User: An arginine on one of the target's helices sits in the middle of this site. The target is a MarR family protein from Planctomycetota, possibly just one domain of it, and the design is a minibinder.

Target sequence: MRASLEQPDRDFLAELHRRGQVSISELCSAMKVTATAVRQRLVRLQAAGLVDRNVVRGERGRPHYLYGVSQEGLNRLGDNYRELALLLWDEIQQIEEPDLKSRMVNKLRQSLVKAYGESVRSENTGERMEELRRGLARRGFDVELKAGAAEGLLPVLRENACPYHELAMKDSSICDLEETVFSEIVGVPIRRSQCCRDGHSCCEFAPVG

Starting binder: GEEEFAEELLENGKILSRIEDSDEENDVVSFLVEDEDGDKYFIEYPRHYDEDGKEYFEFKIVDLIEEV

The two are predicted to dock like this:
Amino acid sequence: MRASLEQPDRDFLAELHRRGQVSISELCSAMKVTATAVRQRLVRLQAAGLVDRNVVRGERGRPHYLYGVSQEGLNRLGDNYRELALLLWDEIQQIEEPDLKSRMVNKLRQSLVKAYGESVRSENTGERMEELRRGLARRGFDVELKAGAAEGLLPVLRENACPYHELAMKDSSICDLEETVFSEIVGVPIRRSQCCRDGHSCCEFAPVG
Amino acid sequence: GEEEFAEELLENGKILSRIEDSDEENDVVSFLVEDEDGDKYFIEYPRHYDEDGKEYFEFKIVDLIEEV
Repeated sequence: MRASLEQPDRDFLAELHRRGQVSISELCSAMKVTATAVRQRLVRLQAAGLVDRNVVRGERGRPHYLYGVSQEGLNRLGDNYRELALLLWDEIQQIEEPDLKSRMVNKLRQSLVKAYGESVRSENTGERMEELRRGLARRGFDVELKAGAAEGLLPVLRENACPYHELAMKDSSICDLEETVFSEIVGVPIRRSQCCRDGHSCCEFAPVG
Repeated sequence: GEEEFAEELLENGKILSRIEDSDEENDVVSFLVEDEDGDKYFIEYPRHYDEDGKEYFEFKIVDLIEEV
């Protein structure tokens, strides 16, 4: 889960974006706040990479500084992909030609393996599972490793909140995809040992075998 | 004082951001600076010009920025 903007910062960026490239005095007038308040917010947003500065020549050649929302700032403002993702997944599941459907799901699987497995390097299965956990956590997943049922067993990967909850409640296809992605990254078969679709509070994925 | 603290932060800290607010009526430079402990400070210096047209800065404020 990507860190979200606090609402006041989102509102500020939205107002800045609607105006394009503006001076601090224009922002002060538009938002009816002090220049110090605007500058204080801008230093934080610039440090986060969410605003850009442009220099233009003002009257008599003196430089003026205009501020606008950066590309990353636009991405953060427009980061409402949930509904689109739900619609896209639904369309993929409705594909009637089995070979096309399989090819599309396999390409997504490959992309997820590449993305989620980017930092998984160890040859040891247990270490690969911890590396996977860390990579998922950096992406905003609420995950942990639990000790196996007995001493010496590999750990269980627990998703404390299902990252695809709405899709998972429709059918198991997204969960099946997760299993294959985790199995490929870790290098051993992994299966769901608990699932929120069955009334459990979380999903758990255990090595098999 | 605060002015000496701000100067020390700019000299020894990590400048994360610098905002220029310069136009016909305003001339202020603002900084976000991180110290060795990871604390972040907002520092502001109005810019002025002497009789010869040479710029100089006066200290205005240093505030700790609390993260939400």

How do they meet?

Advisor: The binder lays its strands across the target's helix bearing that arginine, Arg39, along with Gln40, Val43 and Gln46, and reaches the target's strand residues Tyr65 and Tyr67. All structures and effects here come from computation, not experiment. Each step changes the working design, meaning the best so far.

User: The first step is I19K+D21E+F42M+E44L. Binder Ile19 rests on the target's Leu42, Val43, Gln46 and Tyr67, and binder Phe42 on Thr36, Arg39, Gln40 and Val43. Binder Asp21 and Glu44 both form salt bridges with Arg39. Should this set go into affinity maturation?

Advisor: No; it is predicted to undermine binding severely. No reliable bound arrangement emerges. Putting a charge into a hydrophobic patch and removing an acid beside the target's Arg39 are plausible causes, but the four substitutions cannot be separated.

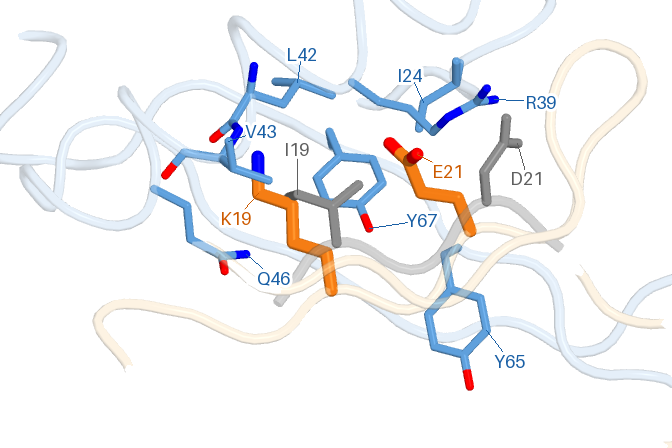
I19K and D21E are laid onto the earlier pose near target Arg39, Val43 and Tyr67, with old side chains gray, new ones orange and target residues blue. Only one of the repeated predictions is pictured each time, with dashes for its possible hydrogen bonds; the text follows the consensus of the predictions, so the two can differ.

User: Next is I19N+D21H+D23A+F42W. Besides binder Ile19, Asp21 and Phe42, it replaces Asp23, which hydrogen-bonds to the target's Ser25. Would the binder be expected to bind better or worse?

Advisor: Much worse, apparently, and the model cannot place it with confidence. A polar residue on the hydrophobic patch, a missing acid and a bulkier ring could each contribute.

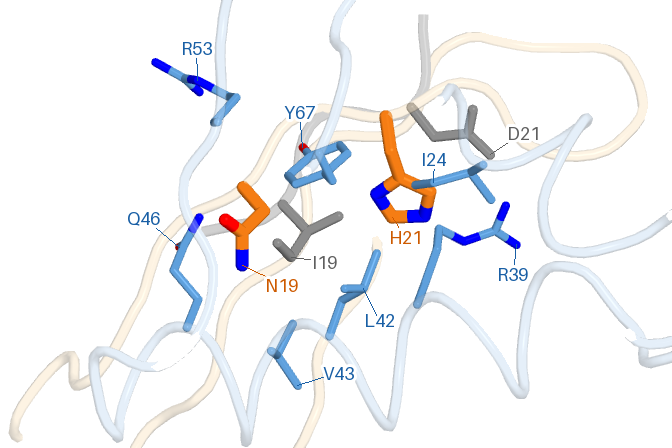
I19N and D21H are superimposed on the earlier pose, near target Ile24, Arg39 and Val43.

User: In R18N+D23E+E24L+K60N, binder Arg18 has a backbone hydrogen bond to the target's Gln46, and Asp23 bonds to Ser25. Binder Glu24 lies near the target's Glu59, while Lys60 bonds to Thr36, close to Arg39. Is the set predicted to improve binding, or is it a liability?

Advisor: It is a serious predicted liability, leaving no trustworthy pose. Removing two like-charge pairings might have helped, so the contacts offer no clear explanation.

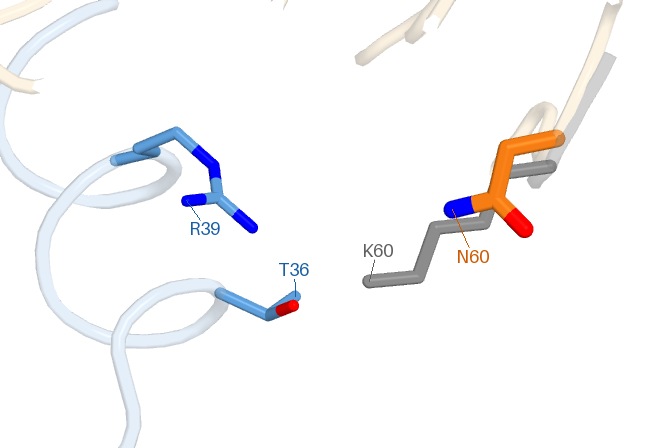
K60N is shown on the earlier pose beside target Thr36 and Arg39.

User: Binder Leu32 lies against the target's Val43 and Arg44. Tell me what L32Q does to predicted affinity.

Advisor: It lowers it. Glutamine keeps the contact with Val43 but loses Arg44. Binder Ile65 also leaves the target's Gln40, though binder Ser22 gains a backbone bond to His64. A polar amide is probably a poorer partner than leucine for this largely nonpolar surface.

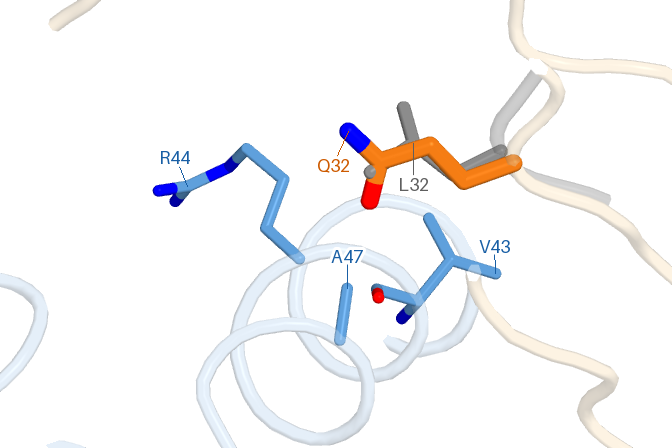
L32Q is shown with target Val43, Arg44 and Ala47.

User: Binder Glu66 has no lasting contact with the target. Should E66K go into the maturation round?

Advisor: Yes; it seems to boost binding in the model, and it joins the working design. Lys66 makes no steady contact either, but its neighbors change. Binder Asp63 now hydrogen-bonds to the target's Thr36, and Glu67 bonds to and rests on Gln40, which Ile65 leaves. The benefit is probably indirect, perhaps because reversing a charge in this acidic stretch lets it settle differently.

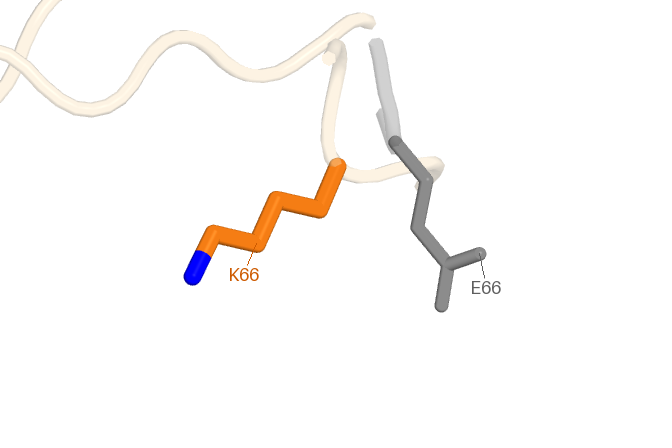
E66K is shown with the old binder laid onto the new pose and no target residue near enough to draw.

User: Binder Ile19 sits among the target's Leu42, Val43, Gln46 and Tyr67. Would predicted binding be better or worse after I19S alone?

Advisor: Far worse, with no dependable pose. Serine is small and polar, so it probably leaves the patch unfilled. This isolates the position and fits the earlier results with lysine and asparagine there.

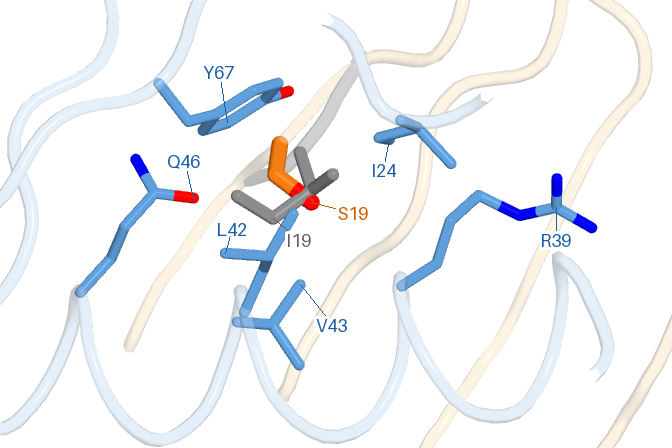
I19S is laid onto the earlier pose among target Leu42, Val43, Gln46 and Tyr67.

User: L32F replaces the binder's leucine on the target's Val43 and Arg44. Does the model see an improvement or a liability?

Advisor: A liability for predicted binding. The ring keeps both contacts and adds the target's Ala47, but binder Ser30 loses its hydrogen bond and packing with Arg39. The extra bulk may shift the strand. Taken with the glutamine result, this suggests that both size and nonpolar character matter here.

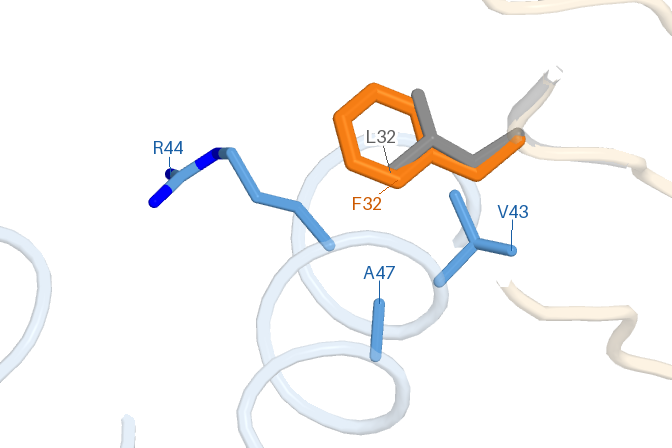
L32F is shown beside target Val43, Arg44 and Ala47.

User: Binder Phe42 currently covers the target's Arg39, Gln40 and Val43. What does F42I do to computed affinity?

Advisor: It lowers it. Isoleucine reaches Gln40 and Val43 but not Arg39. Binder Ile65 regains Gln40, while binder Ser22, Ser30 and Leu32 each lose some packing. A broad ring probably spans this part of the helix better than a short, branched chain.

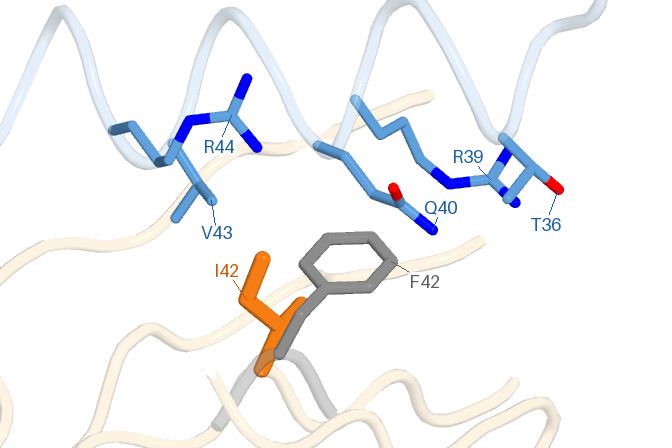
F42I is shown with target Arg39, Gln40 and Val43.

User: Now E24K+N26Y+D63E+E67P. Binder Glu24 has a backbone bond to the target's Arg62, which Asn26 only grazes. Binder Asp63 bonds to Thr36, and Glu67 to Gln40. Should these go forward?

Advisor: No; they seem to weaken modelled binding. Lys24 trades the backbone bond for a salt bridge with the target's Glu59, and Tyr26 just brushes Ser25. Glu63 bonds to Gln40 instead of Thr36, and Pro67 has no steady contact. The lost bonds may outweigh the new ones, though no single substitution can be blamed.

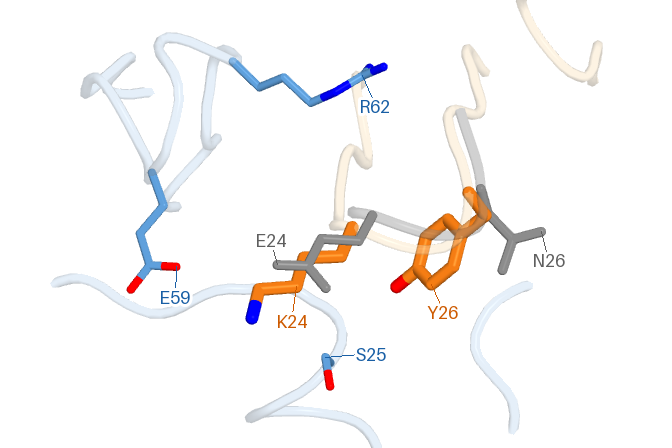
E24K and N26Y are shown near target Ser25, Glu59 and Arg62.

User: In R18Q+D23Q+N26Y+V28I, binder Arg18 and Asp23 have backbone bonds to the target's Gln46 and Arg62 respectively. Binder Asn26 grazes Arg62, and Val28 leans on Arg39. Is the expected binding better or worse?

Advisor: Better, and all four enter the working design. Gln18 and Gln23 keep the backbone bonds, Ile28 stays on Arg39, and Tyr26 adds a backbone bond to Arg62. Elsewhere, binder Ile19 reaches Arg39, Arg47 bonds to the target's Tyr65, and Tyr49 rests on Arg62. Binder Ser22 and Ser30 lose their contacts with Tyr65 and Arg39 respectively. A closer fit around Arg62 may explain the gain, but the credit belongs to the set.

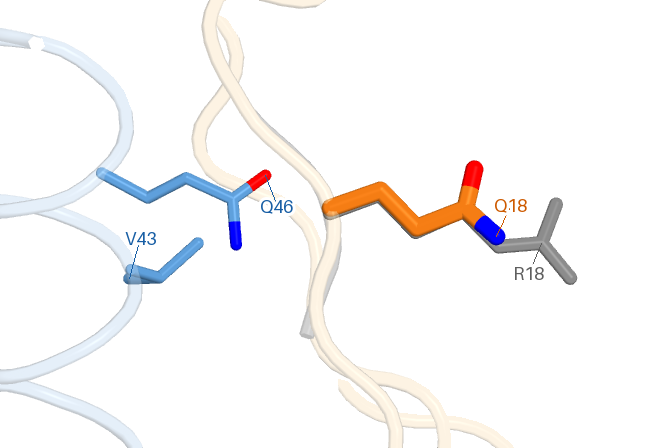
R18Q is shown beside target Val43 and Gln46.

User: Binder Glu44 lies against the target's Arg39 and forms a salt bridge with it. Is E44R expected to help binding, or is it a liability?

Advisor: It is a major predicted liability. The salt bridge gives way to two neighboring positive charges, and binder Glu67 loses its bond to the target's Gln40. Swapping attraction for repulsion is the likely cause.

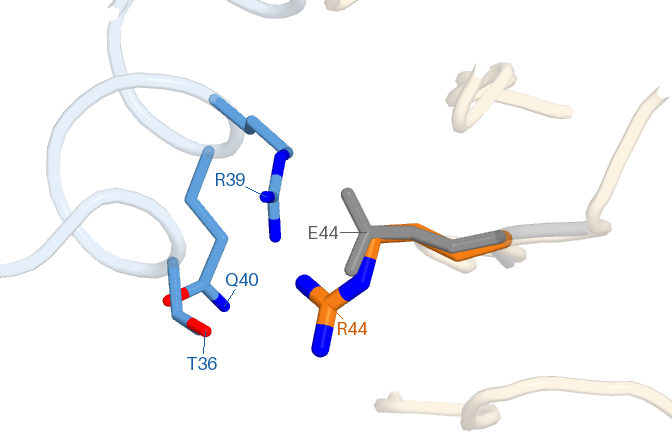
E44R is shown near target Thr36, Arg39 and Gln40.

User: Binder Tyr41 makes no consistent contact with the target. Tell me what Y41W does to predicted affinity.

Advisor: It leaves it essentially unchanged. Tryptophan makes no steady contact either, which probably explains the indifference. The working design keeps tyrosine.

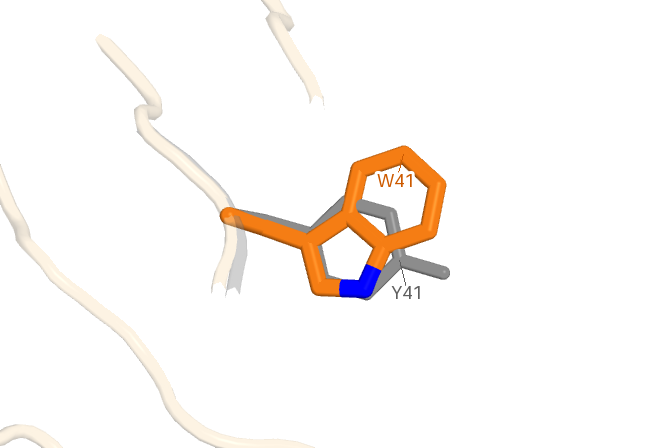
Y41W is shown with no target residue close enough to draw.

User: Consider Q23E+E24A+F42L+I65S. Binder Gln23 and Glu24 make backbone bonds to the target's Arg62, Phe42 covers Arg39, Gln40 and Val43, and Ile65 skims Gln40. Should they go into maturation?

Advisor: No; predicted binding falls sharply. Glu23 keeps its bond, but Ala24 hardly reaches Arg62, Leu42 retains only Gln40, and Ser65 has no steady contact. Binder Glu44 loses its packing on Arg39, and binder Arg47 and Glu67 lose their hydrogen bonds. Losing the ring probably contributes, as with F42I, though the other substitutions may too.

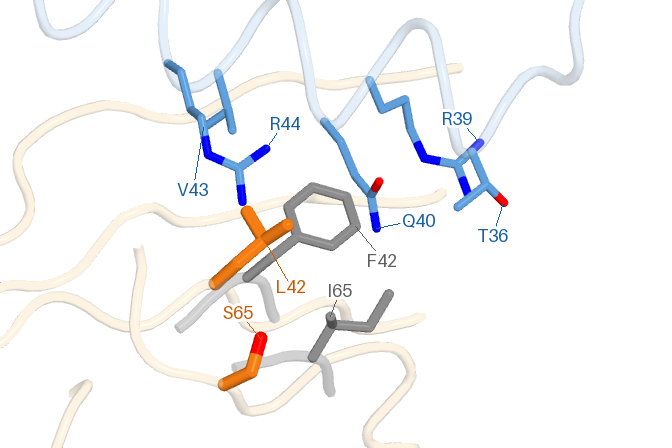
F42L and I65S are shown near target Arg39, Gln40 and Val43.

User: Binder Glu24 holds the target's Arg62 through a backbone bond. Would modelled binding be better or worse after E24R?

Advisor: Neither; it should be similar. Arginine keeps the bond, which plausibly depends little on side-chain charge. Glutamate stays in the working design.

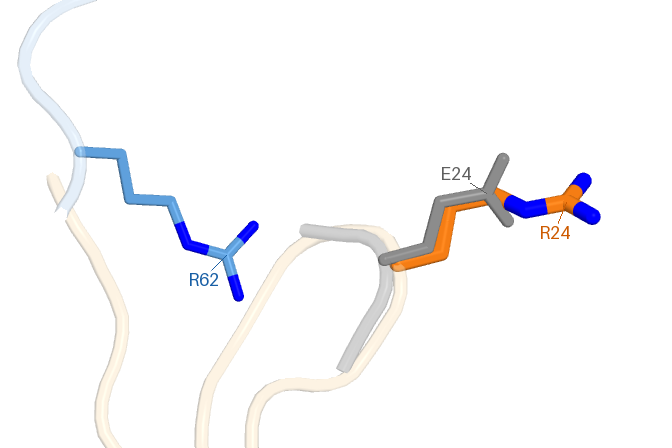
E24R is shown beside target Arg62.

User: E24K+F31W+I65V+E67P changes that same binder glutamate, plus Phe31 and Ile65, which skim the target's Val43 and Gln40, and Glu67, which bonds to Gln40. Is it a predicted improvement or a liability?

Advisor: A liability for computed binding, so it is not kept. Lys24 retains the backbone bond, and Trp31 and Val65 remain marginal. Pro67 loses the bond to the target's Gln40. That makes proline a suspect, as in the earlier set containing it, but it is never tested alone.

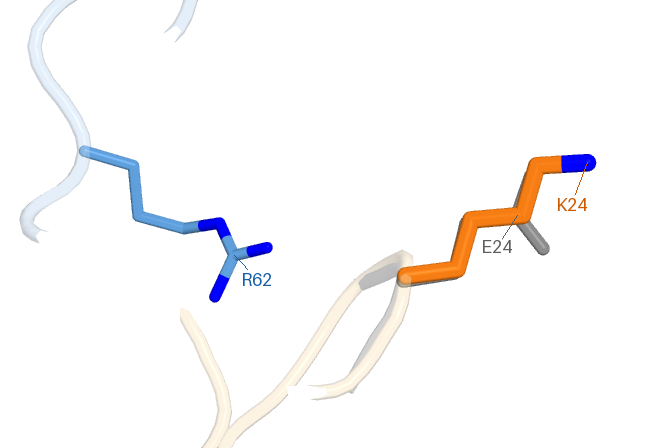
E24K is shown beside target Arg62.

User: Which design comes out best, and what does this target want?

Advisor: The best carries R18Q+D23Q+N26Y+V28I+E66K. It has a confidently modelled interface and is predicted to bind far better than the start.

Final binder: GEEEFAEELLENGKILSQIEDSQEEYDIVSFLVEDEDGDKYFIEYPRHYDEDGKEYFEFKIVDLIKEV

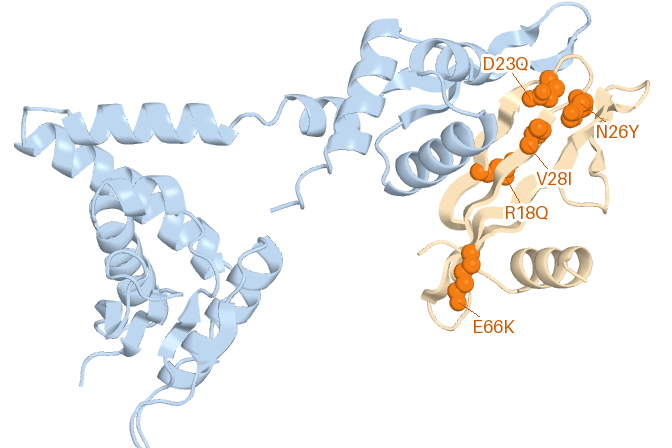
The final complex shows the target in pale blue, the binder in pale orange and the side chains changed from the start as orange spheres.

The predictions favor a hydrophobic side chain at binder position 19, filling the patch around the target's Leu42, Val43 and Tyr67. They favor phenylalanine at binder position 42, across Arg39, Gln40 and Val43, and a medium-sized nonpolar residue such as leucine at 32. The target's Arg39 is best met by acids: binder Glu44 has direct support, while Asp21 is only ever changed in combination.

Around that core, the best design makes backbone bonds from binder positions 23, 24 and 26 to the target's Arg62, and salt bridges from binder Asp27 to Arg62 and Glu20 to Arg53. It also pairs Lys66 with a Glu67 that bonds to the target's Gln40. Binder position 24 tolerates arginine, and 41 tolerates tryptophan.

The predictions argue against polar residues at binder position 19, smaller side chains at 42, glutamine or phenylalanine at 32, a positive charge at 44 and, less certainly, proline at 67.